# Nanobody recognition of ribosomal silencing factor RsfS

The target was bacterial ribosomal silencing factor RsfS: MTNLATKNSDNLREIILEGLSDGKASDLKVFEVRDLTTIADYMVIATGTSTRQVKALSQRVSTLVKDAGYLVHGIEGEIGYEWVLVDVGDVLVHIMHPDTRAFYQLERLWESHVGT

The starting nanobody, numbered sequentially rather than by an antibody scheme, was: QVQLVETGGGLVQAGGSLRLSCAASGRTAILHNVAWFRQAPGTEREFVALIGVVGNTYYADSVKGRFVISRDNDKNMAYLQMNSLKSEDTAIYYCGAVLLVREDEIGDPDKYAYWGQGTQVTVSS

This is the structural model for those sequences.
Amino acid sequence: MTNLATKNSDNLREIILEGLSDGKASDLKVFEVRDLTTIADYMVIATGTSTRQVKALSQRVSTLVKDAGYLVHGIEGEIGYEWVLVDVGDVLVHIMHPDTRAFYQLERLWESHVGT
Amino acid sequence: QVQLVETGGGLVQAGGSLRLSCAASGRTAILHNVAWFRQAPGTEREFVALIGVVGNTYYADSVKGRFVISRDNDKNMAYLQMNSLKSEDTAIYYCGAVLLVREDEIGDPDKYAYWGQGTQVTVSS
């Protein structure tokens, strides 16, 4: 019964975006990465302005995704809450403290994949 | 969620070279910092080198200039090129992975979430 989240990844993305917005995440950005990598269709990056907000946002996303019938494949970063990765299969959700987000600039991981 | 397997260890003469490989599996493996540690009998696990998600690298002073860490994100591989090997480099080498580690904590093995099984490197004189 390991039916991974096979529902339309666009619907999953919208559930996550609405949940993050309702949780008042800042600097919310969505990157469509299906043509750049095989690990997901979307990368969602959001900022919580404190580790407490990062925790609250990560719990909100996990709950909303599970309640909508999607599988949460894993959650990392729940000890320090400076960067939480919620892996929902076709969507990877990064919830980050501002300093950590500025340092890592995750969206650049795929920007250098331009093949010219 | 991430599994790591080291290969490439073996016996080598002092002054020689070896290349260790760390194969990562798991969908999010590419998002992790990867480090090499080593452990000689009767010692604690010692930091060797780290390569970050964005390609930033860090080295222990004892290997700086002799070892080169690299990664291939398309293959989910990290590599440790070890040159000018000395007898004191003899150890079991482990790769470790973690999503977030602070620069001042990269040498602490307790900060890493995943480990491989290790590969033996023996440097004979």

All structures and binding changes described here were computed predictions, not measurements.

## The binder's loops and the target's strands

The first trial combined L31→N in CDR1 with Y114→E in CDR3. Binder L31 had rested against target strand residues L85 and H94, while Y114 had hydrogen-bonded to target E76. The predicted call was worse binding. The variant could not be placed reliably, so the starting design remained the incumbent. Plausibly, asparagine weakened a nonpolar contact, glutamate repelled E76, or both.

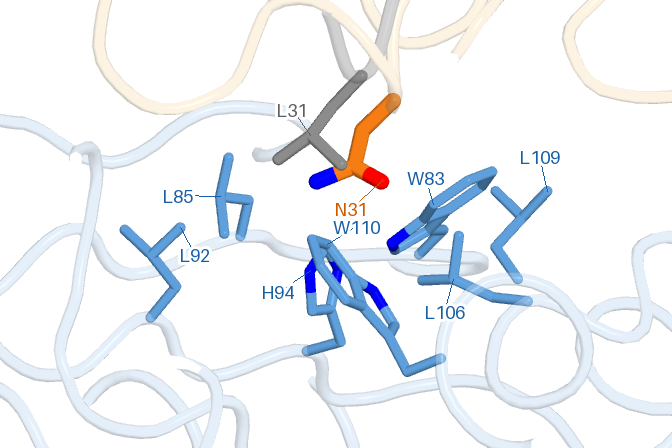
L31→N is shown near target W83, L85 and H94, with the old side chain gray, the new one orange and target residues blue. The close-ups each come from a single predicted structure, whose polar contacts are dashed; some don't hold up in repeat predictions, and the text doesn't count them.

Trial 2 paired L99→Y with Y114→L in CDR3. Binder L99 had lain against target E76, W83 and L85, sharing E76 with Y114. The takeaway was that predicted binding deteriorated. No dependable pose emerged to explain why, although leucine could not have kept the tyrosine's hydrogen bond.

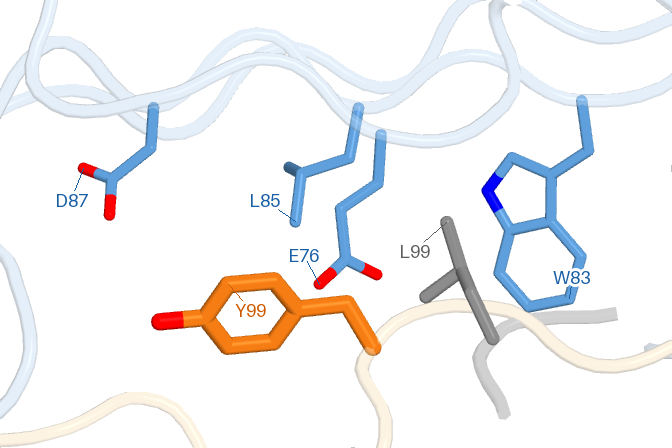
L99→Y is shown with target E76, W83, L85 and D87.

## Around target E82 and E76

Trial 3 introduced N56→D in CDR2 and R102→S in CDR3. Binder N56 had no consistent partner, whereas R102 formed a salt bridge with target loop residue E82. Modelled binding after these swaps was reduced, and the binder's placement became uncertain. Removing a positive charge while adding a negative one may have suited this acidic region poorly.

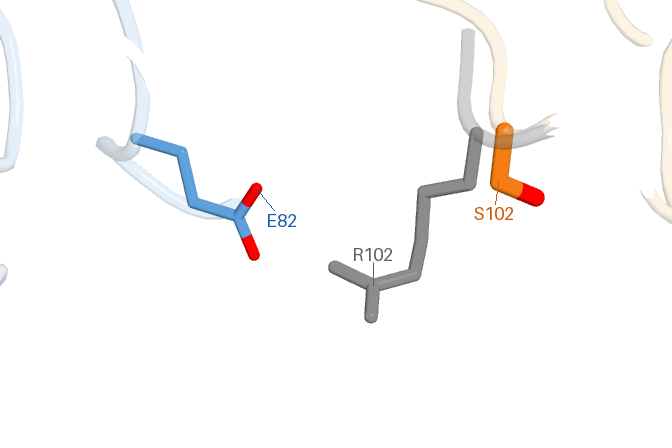
R102→S is shown with target E82.

Trial 4 made the adjacent CDR3 swaps L99→M and L100→H. The first leucine had touched target E76, W83 and L85, the second E82, W83 and Y104. Through these swaps, predicted affinity rose, and the variant became the incumbent. Binder M99 additionally reached target V84, while H100 hydrogen-bonded to target E82 and Y104 and touched T100. Histidine probably suited these polar partners, though its contribution was not isolated.

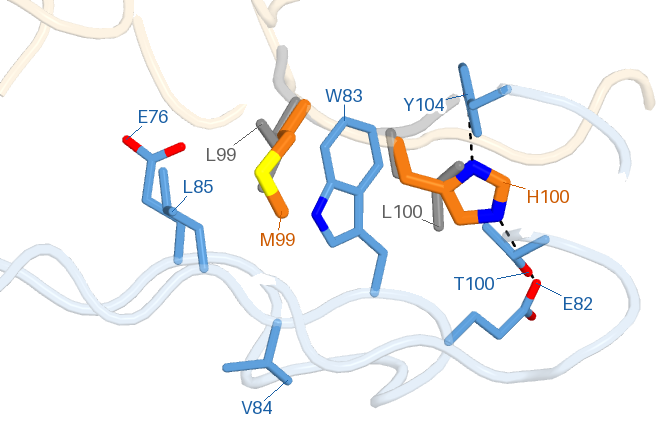
L99→M and L100→H are shown among target E76, E82, W83, V84 and Y104.

Trial 5 combined H32→F in CDR1 with the reversion M99→L. Binder H32 had hydrogen-bonded to target E76, and M99 had contacted E76, W83, V84 and L85. The prediction marked the pair as strongly affinity-enhancing. F32 lay against E76 without the hydrogen bond, and L99 gave up V84, so the contacts did not readily explain the gain. The new incumbent carried H32→F and L100→H.

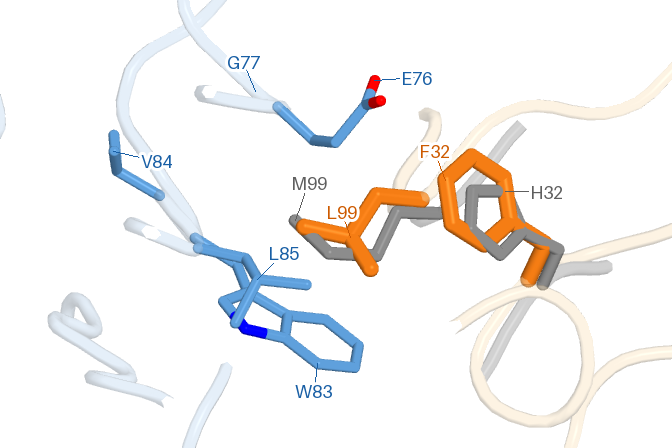
M99→L and H32→F are shown with target E76, W83, V84 and L85.

## The target's helical patch and neighbouring loops

Trial 6 brought N56→H and Y114→F. In the incumbent, binder N56 touched target helix residue F103, and Y114 still hydrogen-bonded to target E76. According to the model, the swaps decreased binding. H56 reached target Y104 as well as F103, while F114 stayed against E76 but lacked the hydroxyl to bond with it. That loss may have outweighed the added contact.

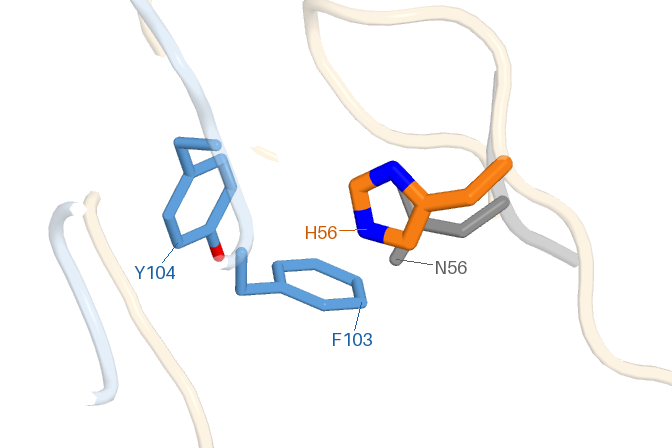
N56→H is shown beside target F103 and Y104.

Trial 7 replaced two binder arginines, through R27→G and R102→Q. R27, in CDR1, had formed a salt bridge with target D87 and hydrogen bonds to the backbone of loop residues I39 and G89; R102 had paired with target E82. The computed call was far worse binding. No trustworthy pose was found, but neither replacement could form a salt bridge, suggesting that at least one arginine helped anchor the binder.

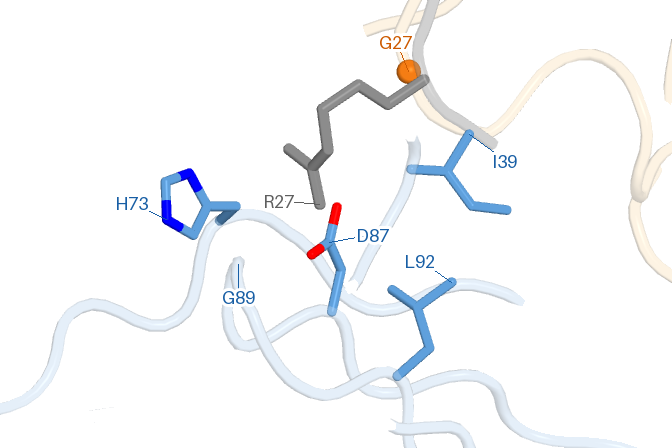
R27→G is overlaid on the earlier design's pose, near target I39, D87 and G89.

Trial 8 joined T28→Y in CDR1 to the reversion H100→L. Binder T28 had sat against target L85 and L92, and H100 had hydrogen-bonded to target E82 and Y104. The takeaway was a sharp deterioration in predicted binding, with no reliable placement. Leucine could not supply those bonds, but the starting design had tolerated it, so crowding by tyrosine may also have mattered.

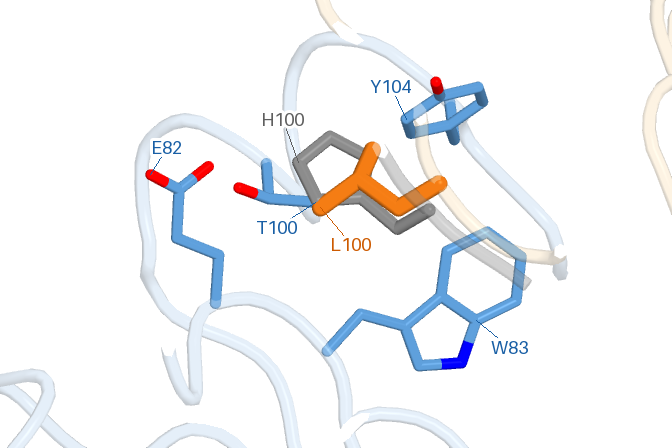
H100→L is shown among target E82, W83, T100 and Y104.

## CDR1 and the surface around target W83

Trial 9 combined L31→F with V53→P in CDR2. Binder L31 by then only grazed target W83, L85 and H94, and V53 leaned on target Y104. Predicted binding after the swaps was improved, and both entered the incumbent.

F31 nestled against target I39, M43, W83, L92, H94 and L109, while P53 kept the Y104 contact. Elsewhere, binder I30, V54 and L99 gained contact with target I39, L109 and V84, respectively. The phenyl ring probably filled a largely nonpolar hollow better than leucine, although proline may also have helped by stiffening CDR2.

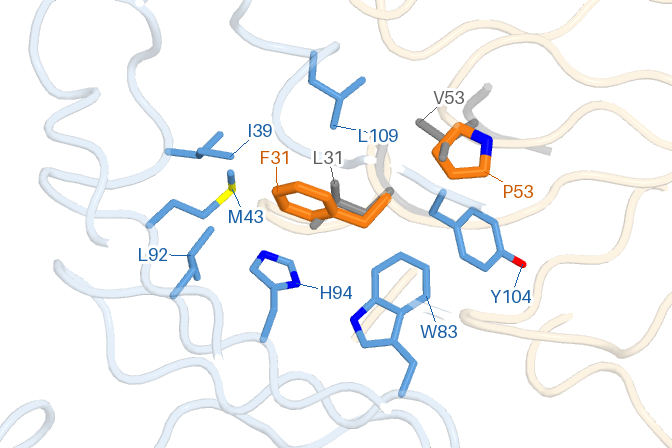
L31→F and V53→P are shown with target I39, M43, W83, L92, H94, Y104 and L109.

Trial 10 made the swaps F31→N and F32→Q. Binder F31 had occupied that hollow, and F32 had rested on target E76. With the binder so modified, its expected affinity fell steeply. N31 touched only target W83, L85 and H94, and binder I30 lost target I39. Both Q32 and binder T28 formed hydrogen bonds to E76, but these apparently could not replace the buried nonpolar surface.

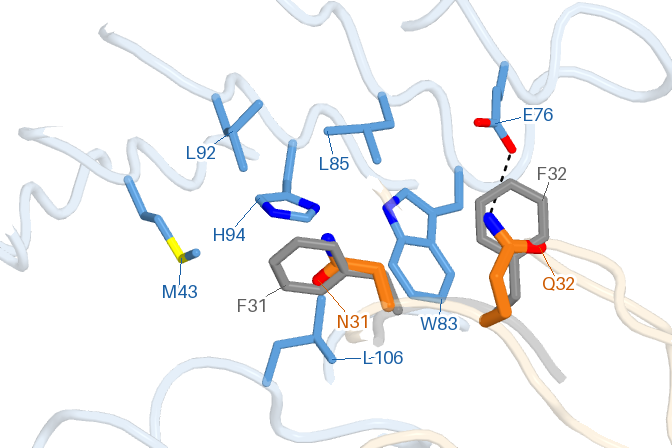
F31→N and F32→Q are shown near target E76, W83, L85 and H94.

Trial 11 paired I30→Y with F31→I. Binder I30 had touched target I39 and W110, next to F31 in its hollow. The model marked the pair as affinity-reducing. Y30 kept those partners and added target M43, but I31 reached only target W83 and L106. An aromatic ring next door seemed a poor substitute for one at position 31.

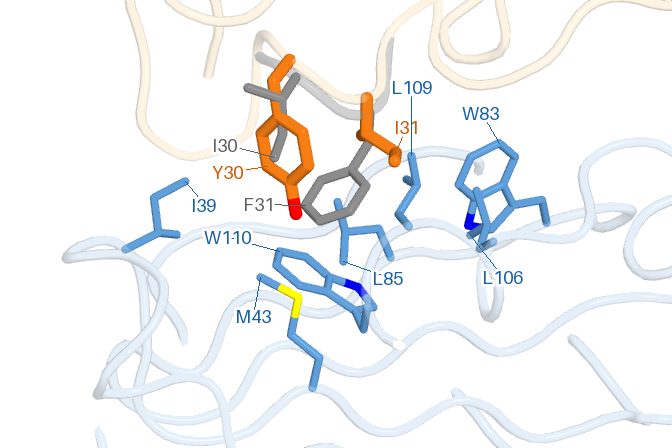
F31→I and I30→Y are shown with target I39, M43, W83, L106 and W110.

Trial 12 introduced F31→Y and V54→Y. Binder F31 had spanned the hollow from target I39 to L109, and V54, in CDR2, had also touched L109. According to the model, the swaps greatly decreased binding. Y31 met target M43, W83, L85 and H94 but lost I39, L92 and L109, while Y54 added target Y104. The hollow may have accommodated a hydroxyl poorly, or the bulkier residue 54 may have shifted the fit.

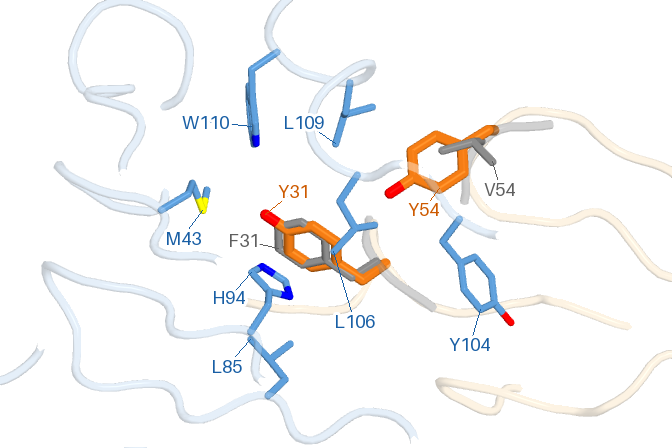
F31→Y and V54→Y are shown among target M43, L85, H94, Y104 and L109.

## Across the strand face toward target Y104

Trial 13 combined R27→T with L99→R. Binder R27 had engaged target D87, I39 and G89, and L99 had covered target E76, W83, V84 and L85. The predicted call was much weaker binding. T27 merely brushed I39. R99 gained a salt bridge to E76 and a hydrogen bond to the W83 backbone but left V84 and L85, and binder Y114 lost its bond to E76. The new charge pair apparently could not repay these combined losses.

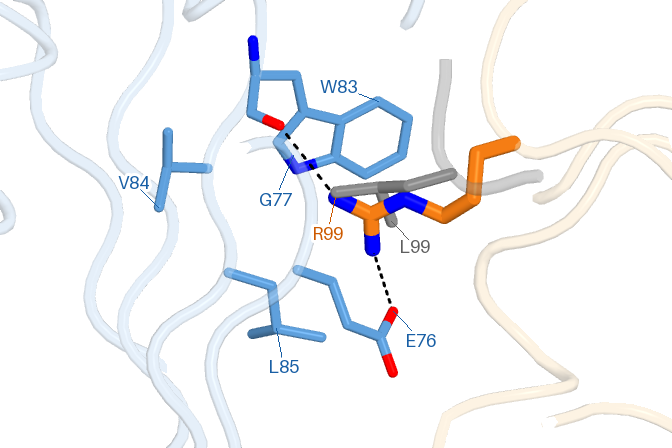
L99→R is shown with target E76, W83, V84 and L85.

Trial 14 brought P53→G and H100→T. Both binder residues had touched target Y104, with H100 also contacting E82, W83 and T100. The takeaway was that computed binding deteriorated markedly. G53 had no lasting partner, and the new threonine touched only target W83, leaving the histidine's hydrogen bonds unreplaced. Threonine was probably too short to bridge E82 and Y104, and glycine may have loosened CDR2.

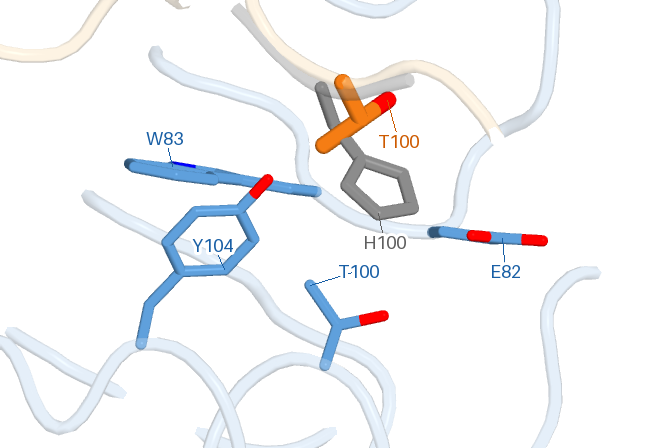
H100→T is shown among target E82, W83, T100 and Y104.

Trial 15 paired F31→P with Y58→F in CDR2. Binder F31 had filled the hollow, whereas Y58 had only skimmed target F103. Modelled binding after these swaps was greatly reduced, and the incumbent stood. P31 retained only target W83, F58 made no persistent contact, and binder I30 lost target I39. Proline probably left the hollow underfilled and may have distorted CDR1, though the swaps were not tested separately.

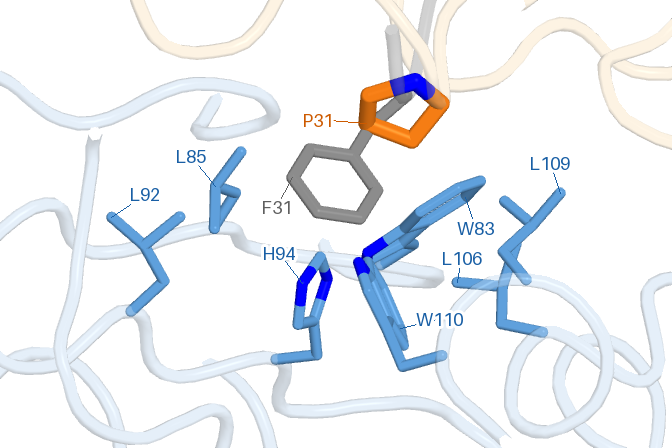
F31→P is shown near target W83, L92, H94 and L109.

## The assembled interface

The best design was the incumbent from trial 9, carrying L31→F, H32→F, V53→P and L100→H. Its interface was confidently modelled, and it was predicted to bind far better than the start.

Its sequence was: QVQLVETGGGLVQAGGSLRLSCAASGRTAIFFNVAWFRQAPGTEREFVALIGPVGNTYYADSVKGRFVISRDNDKNMAYLQMNSLKSEDTAIYYCGAVLHVREDEIGDPDKYAYWGQGTQVTVSS

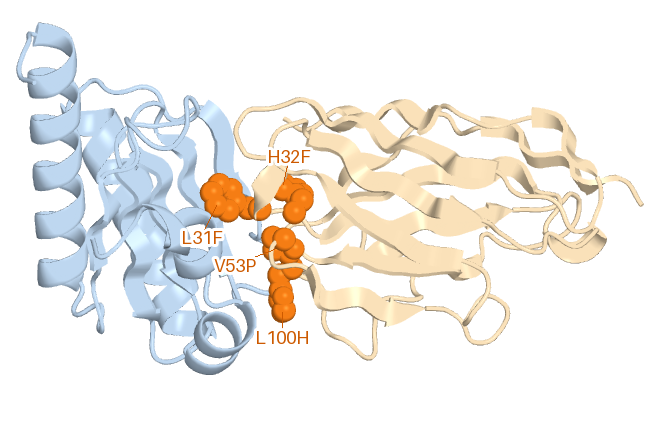
The final complex is shown with the target pale blue, the binder pale orange and side chains that differ from the start as orange spheres.

The predictions favored a nonpolar centre surrounded by specific polar contacts, although paired swaps left each position's role an inference. At the centre, they favored phenylalanine at binder position 31, in the hollow around target M43, W83 and L92, and leucine or methionine at 99, over target W83 and L85. Binder F32 against target E76 and P53 against target Y104 accompanied predicted gains.

Around that centre, they favored histidine at binder position 100 to bridge target E82 and Y104, arginines at 27 and 102 to meet target D87 and E82, and tyrosine at 114 to hydrogen-bond with target E76. They disfavored designs that removed those polar groups, placed a smaller or more polar residue at 31, or introduced tyrosine at 28, 30, 54 or 99. New hydrogen bonds or salt bridges to E76 brought no predicted benefit when nonpolar packing and established anchors were lost alongside them.